Our starting design is a 90-residue helical minibinder, and it sits with its second and third helices against the FAD assembly factor SdhE from Marinicella.

Target sequence: METANHDRIGYFRWRCRRGMKELDFVLNGFLDQCWNGLNTEDKKLLDELLEEQDMQLWYWMSGQQQPQDPDINALVKQICAAGYHQK

Starting design: SRRREIKRLLEELVELLEEIAREGEGDPRDIEFLIDMAEEFVRKVERGEYKKRILFEGLDEVEKFASEQDEEHREKLLSIVRKLREVIRQ

Structure prediction before any mutation:
Amino acid sequence: METANHDRIGYFRWRCRRGMKELDFVLNGFLDQCWNGLNTEDKKLLDELLEEQDMQLWYWMSGQQQPQDPDINALVKQICAAGYHQK
Amino acid sequence: SRRREIKRLLEELVELLEEIAREGEGDPRDIEFLIDMAEEFVRKVERGEYKKRILFEGLDEVEKFASEQDEEHREKLLSIVRKLREVIRQ
Repeated sequence: METANHDRIGYFRWRCRRGMKELDFVLNGFLDQCWNGLNTEDKKLLDELLEEQDMQLWYWMSGQQQPQDPDINALVKQICAAGYHQK
Repeated sequence: SRRREIKRLLEELVELLEEIAREGEGDPRDIEFLIDMAEEFVRKVERGEYKKRILFEGLDEVEKFASEQDEEHREKLLSIVRKLREVIRQ
């Protein structure tokens, strides 16, 4: 039997540790504010996003480029809205 | 199979990390992400959705944690890590 209630935020916190100060700031801020609102599909999409190289994530998070995938693009905008306005 | 062996070793890692957490007096947050990470790897391996690079990065984290443990736990952790690297690399 699987322990279905185990919270996997620790996995995502580890995945969000990129070693770039601004990228780490925005990704951790997003988790702090939005984690409890993410459903299973959101978490799968986040896992896919975090497979990208740090420079690609930076270009997206800084607004220099936009992802072509509309689901990824919406997630990036959600991350930026939450992560850059954390308190 | 290789996948089955990786899963077995990851499950062994989870059990050891949970044992260390129960026995430790330290801040459980130091180990929390490792347990979360290892359990997620078990699920990904079960579904055939793992990536070798991410697994190796996770094993590097386990090694860093192991270096901070007493000799008994360190050797057990490093033994599991070594076996995982061997099987994954094949």

Everything here is a computer prediction, structures and binding outcomes alike, and nothing has been measured.

The binder's F33, M37, F41, I54, E57 and E61 gather around the target's W14, with E61 also forming a salt bridge to R17. Along helix 2, the binder's D36 meets the target's G10, while E39, E40 and R43 lie by the target's R8. Further on, the binder's K44 reaches the target's Y11 and D47, and its K51 touches the target's E51. Each trial makes one substitution in the best design so far, which we call the template.

## Trial 1: Position 44

We begin with K to Y at position 44, in helix 2. The lysine lies against the target's Y11 and forms a salt bridge with D47.

This is predicted to weaken binding sharply, so we keep the template. The variant has no reliable placement on the target. Probably a rigid, neutral ring cannot replace a flexible chain that both packs and delivers a positive charge.

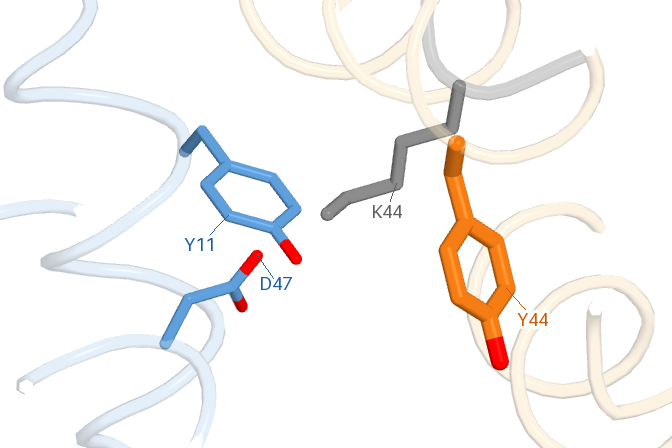
K to Y at position 44, overlaid on the template's pose near target Y11 and D47, with the old side chain gray, the new one orange and target residues blue. Here and below, any dashes link polar atoms that lie close in one sampled model; only those that persist from model to model count as bonds in the text.

## Trial 2: Position 40

One helical turn back, we try E to Y at position 40. The glutamate pairs with the target's R8 and rests on Y11.

Predicted binding diminishes greatly, and the template stays. With no dependable pose, we can only infer the cause: tyrosine gives up the salt bridge and may crowd its neighbours.

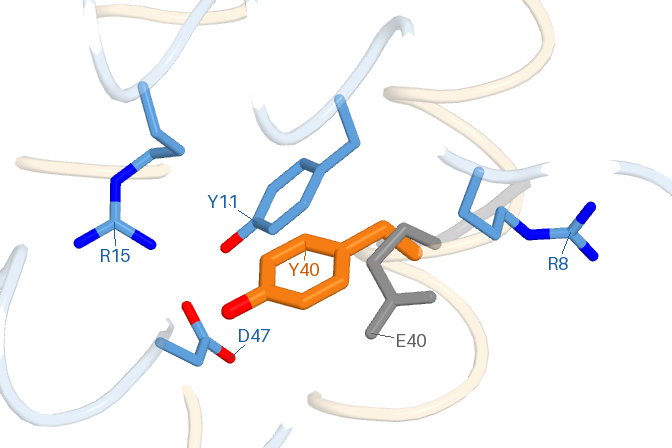
E to Y at position 40, overlaid on the template's pose beside target R8, Y11, R15 and D47.

## Trial 3: Position 43

Now take R to D at position 43, also in helix 2. The arginine sits close to the target's R8, another positive charge.

The substitution is predicted to strengthen binding, and it enters the template. D43 forms a salt bridge with R8, so a repulsion has likely become an attraction. Elsewhere, the binder's I54 picks up a contact with the target's R15.

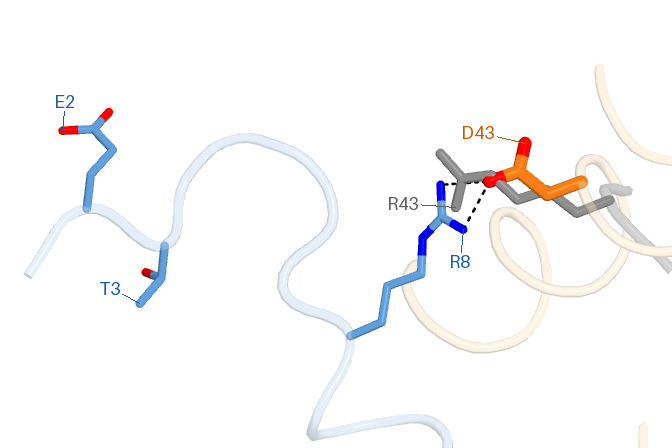
R to D at position 43, with target E2, T3 and R8.

## Trial 4: Position 57

Over in helix 3, we have E to D at position 57. The glutamate leans on the target's W14.

A large drop in binding is predicted, and we retain E57. The variant finds no convincing pose. Aspartate keeps the charge but is one carbon shorter and less suited to helices, so it may lose reach or unsettle helix 3.

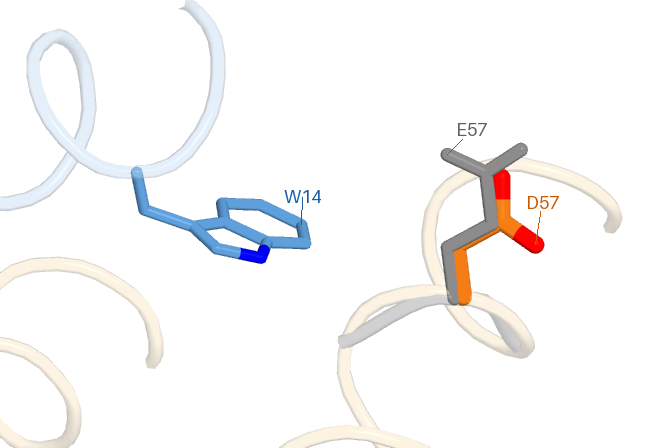
E to D at position 57, overlaid on the template's pose next to target W14.

## Trial 5: Position 36

Back in helix 2, consider D to N at position 36. The aspartate nestles against the target's R8, G10 and Y11 and hydrogen bonds to the G10 backbone.

The change is predicted to diminish binding severely, leaving the template as it is. No trustworthy complex emerges. Asparagine is almost the same size but neutral, which suggests that charge matters here. G10 lies near the start of a target helix, where backbone NH groups often welcome a carboxylate.

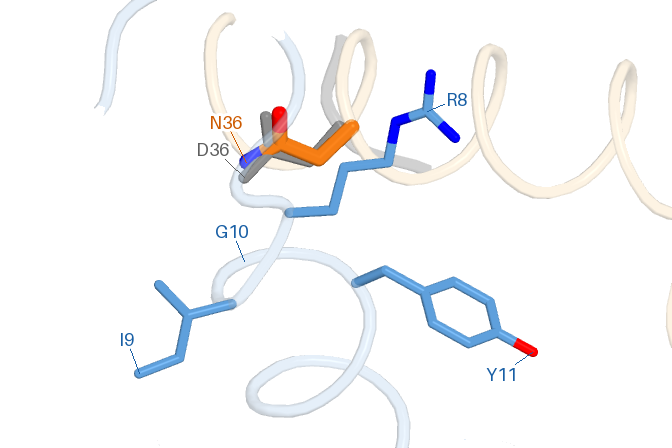
D to N at position 36, overlaid on the template's pose by target R8, I9, G10 and Y11.

## Trial 6: Position 36

Next is D to Q at position 36, replacing the same aspartate that holds the backbone of the target's G10.

Binding is predicted to weaken greatly, so D36 remains. The pose is again uncertain. Glutamine both drops the charge and adds length, and either could disturb that hydrogen bond.

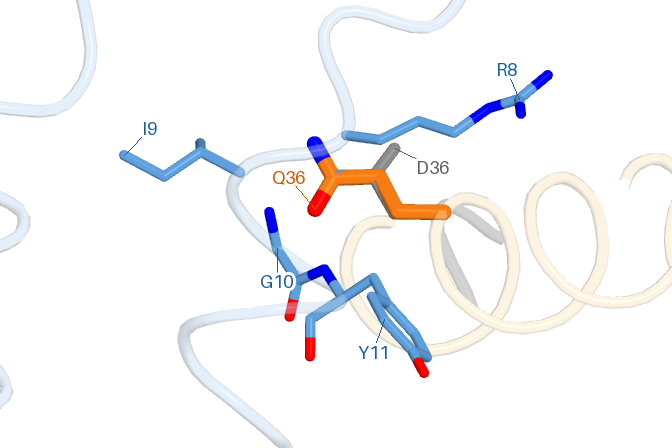
D to Q at position 36, overlaid on the template's pose by target R8, I9, G10 and Y11.

## Trial 7: Position 36

What about D to E at position 36? This lengthens the side chain touching the target's R8, G10 and Y11 while keeping its charge.

It too is predicted to diminish binding steeply, and we set it aside. The variant cannot be placed with confidence. Charge alone seems insufficient: so close to the target's backbone, the carboxylate probably needs aspartate's short reach.

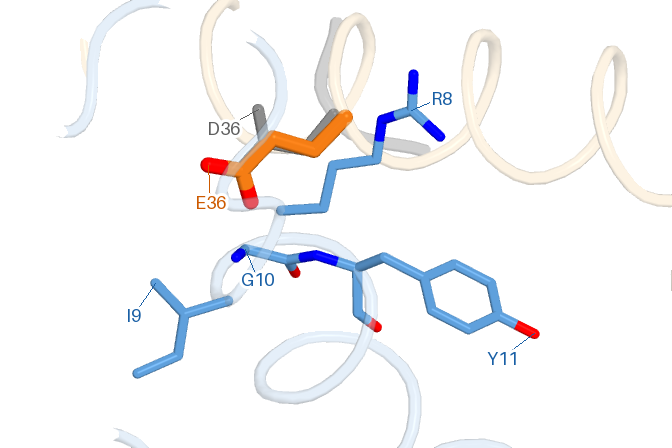
D to E at position 36, overlaid on the template's pose by target R8, I9, G10 and Y11.

## Trial 8: Position 41

We turn to F to I at position 41, where the helix 2 phenylalanine packs against the target's W14.

The prediction is much weaker binding, and F41 stays in the template. There is no secure pose to inspect. Isoleucine is hydrophobic too, but smaller and branched, and it likely cannot match the broad surface that a ring offers tryptophan.

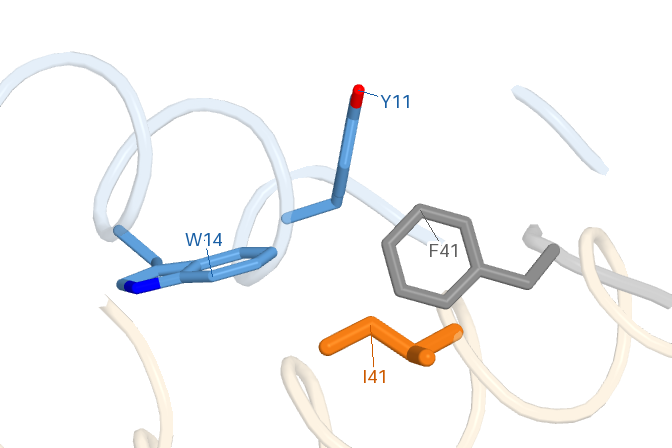
F to I at position 41, with target Y11 and W14.

## Trial 9: Position 61

In helix 3, we try E to T at position 61. The glutamate touches the target's W14 and makes a salt bridge with R17.

This substitution is predicted to boost binding, and we carry it forward. T61 gives up the salt bridge, but it packs on W14 and adds a hydrogen bond to it. That compact fit plausibly outweighs the lost charge pair. Meanwhile, the binder's F33 leaves the target's W14 and gains contact with R13.

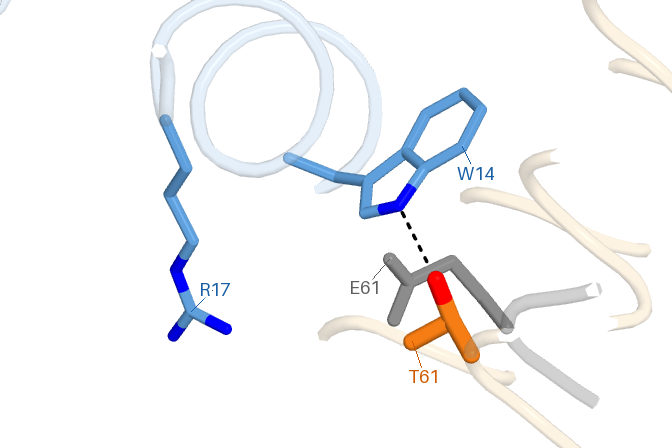
E to T at position 61, with target W14 and R17.

## Trial 10: Position 54

Here the substitution is I to R at position 54, in helix 3. The isoleucine lies against the target's W14 and R15.

Predicted binding weakens considerably, so we keep I54. The arginine does find a salt bridge with the target's E51, but it loses the packing and puts positive charge beside R15. Those costs appear to exceed the gain.

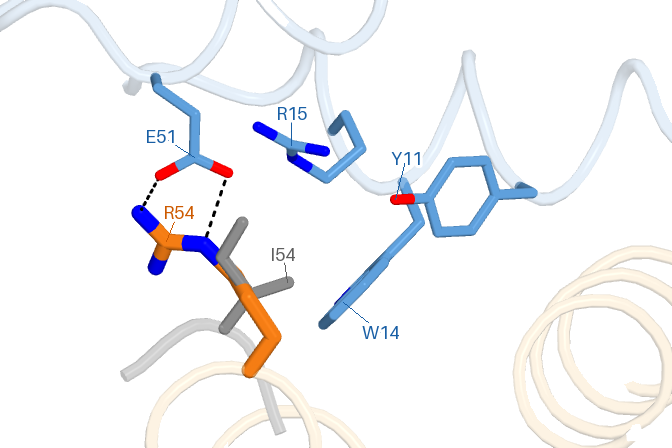
I to R at position 54, with target Y11, W14, R15 and E51.

## Trial 11: Position 44

We revisit K to Y at position 44, now with D43 and T61 in the template. The lysine still contacts the target's Y11 and D47.

Once more the substitution is predicted to diminish binding heavily, and it is dropped. The pose remains unresolved, suggesting that gains elsewhere do not make up for trading this lysine for a ring.

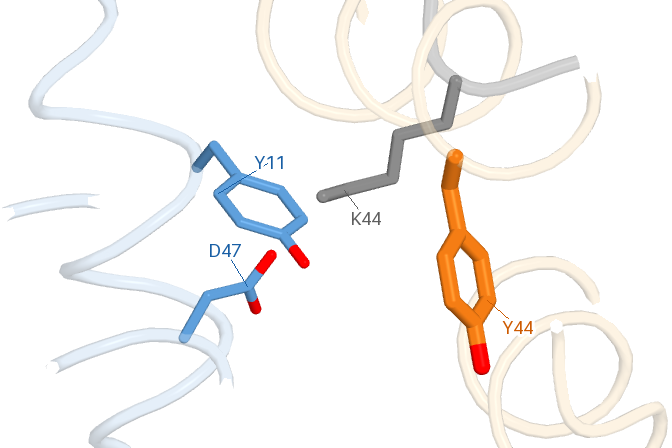
K to Y at position 44, overlaid on the current template's pose near target Y11 and D47.

## Trial 12: Position 36

Now comes D to H at position 36. In this template, the aspartate touches the target's R8 and G10 and keeps its hydrogen bond to the G10 backbone.

Binding is predicted to be far weaker, and the template is unchanged. No credible pose appears. Histidine is bulkier and lacks the negative charge, fitting the idea that this spot needs a short acid.

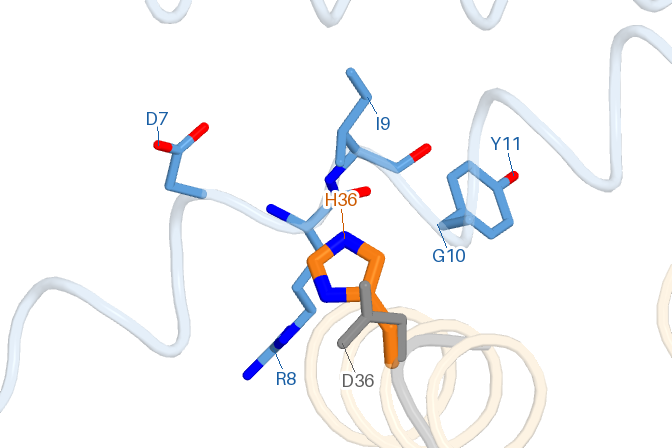
D to H at position 36, overlaid on the template's pose by target D7, R8, I9, G10 and Y11.

## Trial 13: Position 33

Earlier in helix 2, we try F to M at position 33. The ring currently rests on the target's G10, R13 and R17.

The change is predicted to strengthen binding, so M33 joins the template. Methionine keeps the R17 contact and reaches W14, perhaps because a flexible chain settles against the tryptophan more easily. The binder's E57 no longer touches W14, so its earlier sensitivity may involve more than that contact.

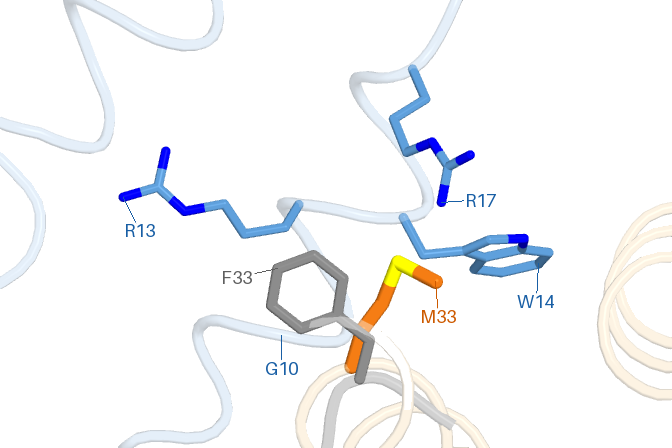
F to M at position 33, with target G10, R13, W14 and R17.

## Trial 14: Position 74

Moving to helix 4, we have R to Q at position 74. The arginine has no persistent contact with the target.

Predicted binding is essentially unchanged, and we keep R74. Glutamine does not engage the target either, which probably explains why it makes little difference.

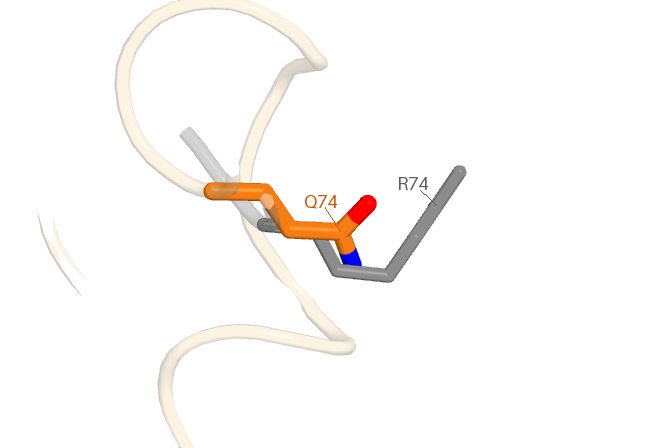
R to Q at position 74, with no target residue near enough to draw.

## Trial 15: Position 39

Consider E to Q at position 39, in helix 2. The glutamate meets the target's R8 through packing, a salt bridge and a hydrogen bond involving backbone.

Binding is predicted to hold about level, and the template keeps E39. Glutamine retains only the packing. The binder's E40 and D43 also pair with R8, which may make a third acid dispensable.

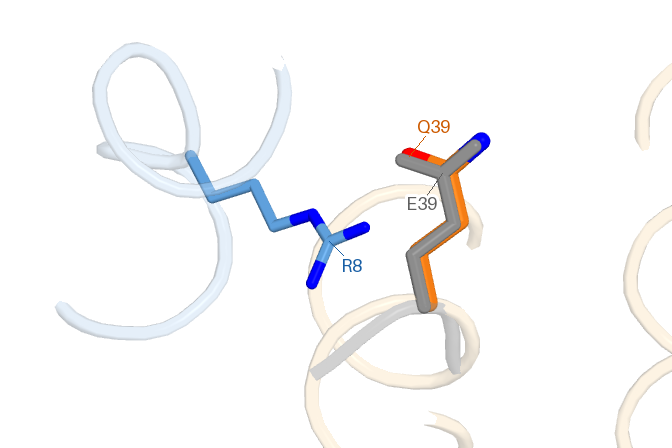
E to Q at position 39, with target R8.

## Trial 16: Position 44

We try K to M at position 44, replacing the lysine that lies along the target's Y11 and pairs with D47.

This is predicted to weaken binding, though less than tyrosine does, and K44 stays. Methionine preserves the Y11 packing but loses the salt bridge, so both shape and charge likely count. Other contacts shift too: the binder's R53 pairs with the target's E51, its E57 regains W14, and its I54 loses R15. The binder's E40 also moves clear of the target's like-charged D47.

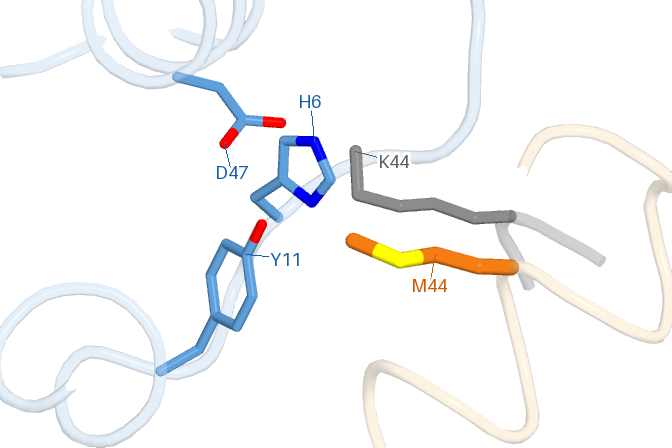
K to M at position 44, with target H6, Y11 and D47.

## What this target wants

The best design comes from trial 13 and carries R to D at position 43, E to T at position 61 and F to M at position 33. It has a confidently modelled interface and is predicted to bind much more strongly than the starting design.

Final design: SRRREIKRLLEELVELLEEIAREGEGDPRDIEMLIDMAEEFVDKVERGEYKKRILFEGLDTVEKFASEQDEEHREKLLSIVRKLREVIRQ

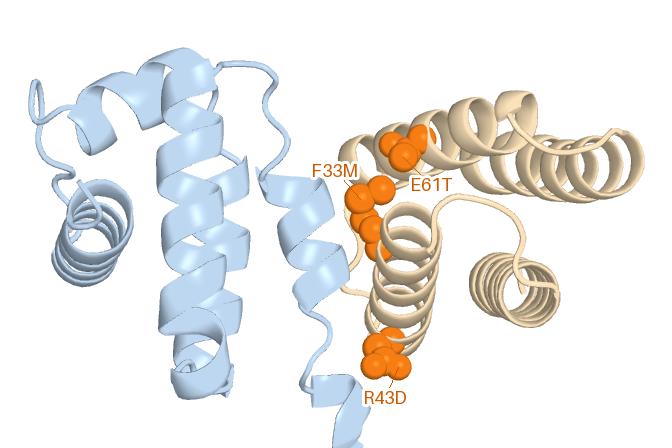
The final complex, with the target pale blue, the binder pale orange and the side chains that differ from the start as orange spheres.

The predictions favor surrounding the target's W14 with the binder's flexible M33, aromatic F41, hydrophobic I54 and small, hydrogen-bonding T61, alongside the untested M37. They favor acids at binder positions 40 and 43 facing the target's R8, while the charge at 39 appears optional. Binder position 36 wants aspartate against the target's G10 backbone, and position 44 wants lysine, spanning the target's Y11 and D47.

They argue against positive charge beside the target's R8 or R15, and against tyrosine at binder positions 40 and 44. Even conservative substitutions call for care: lengthening or neutralizing the binder's D36, shrinking F41 and shortening E57 each carry a large predicted cost.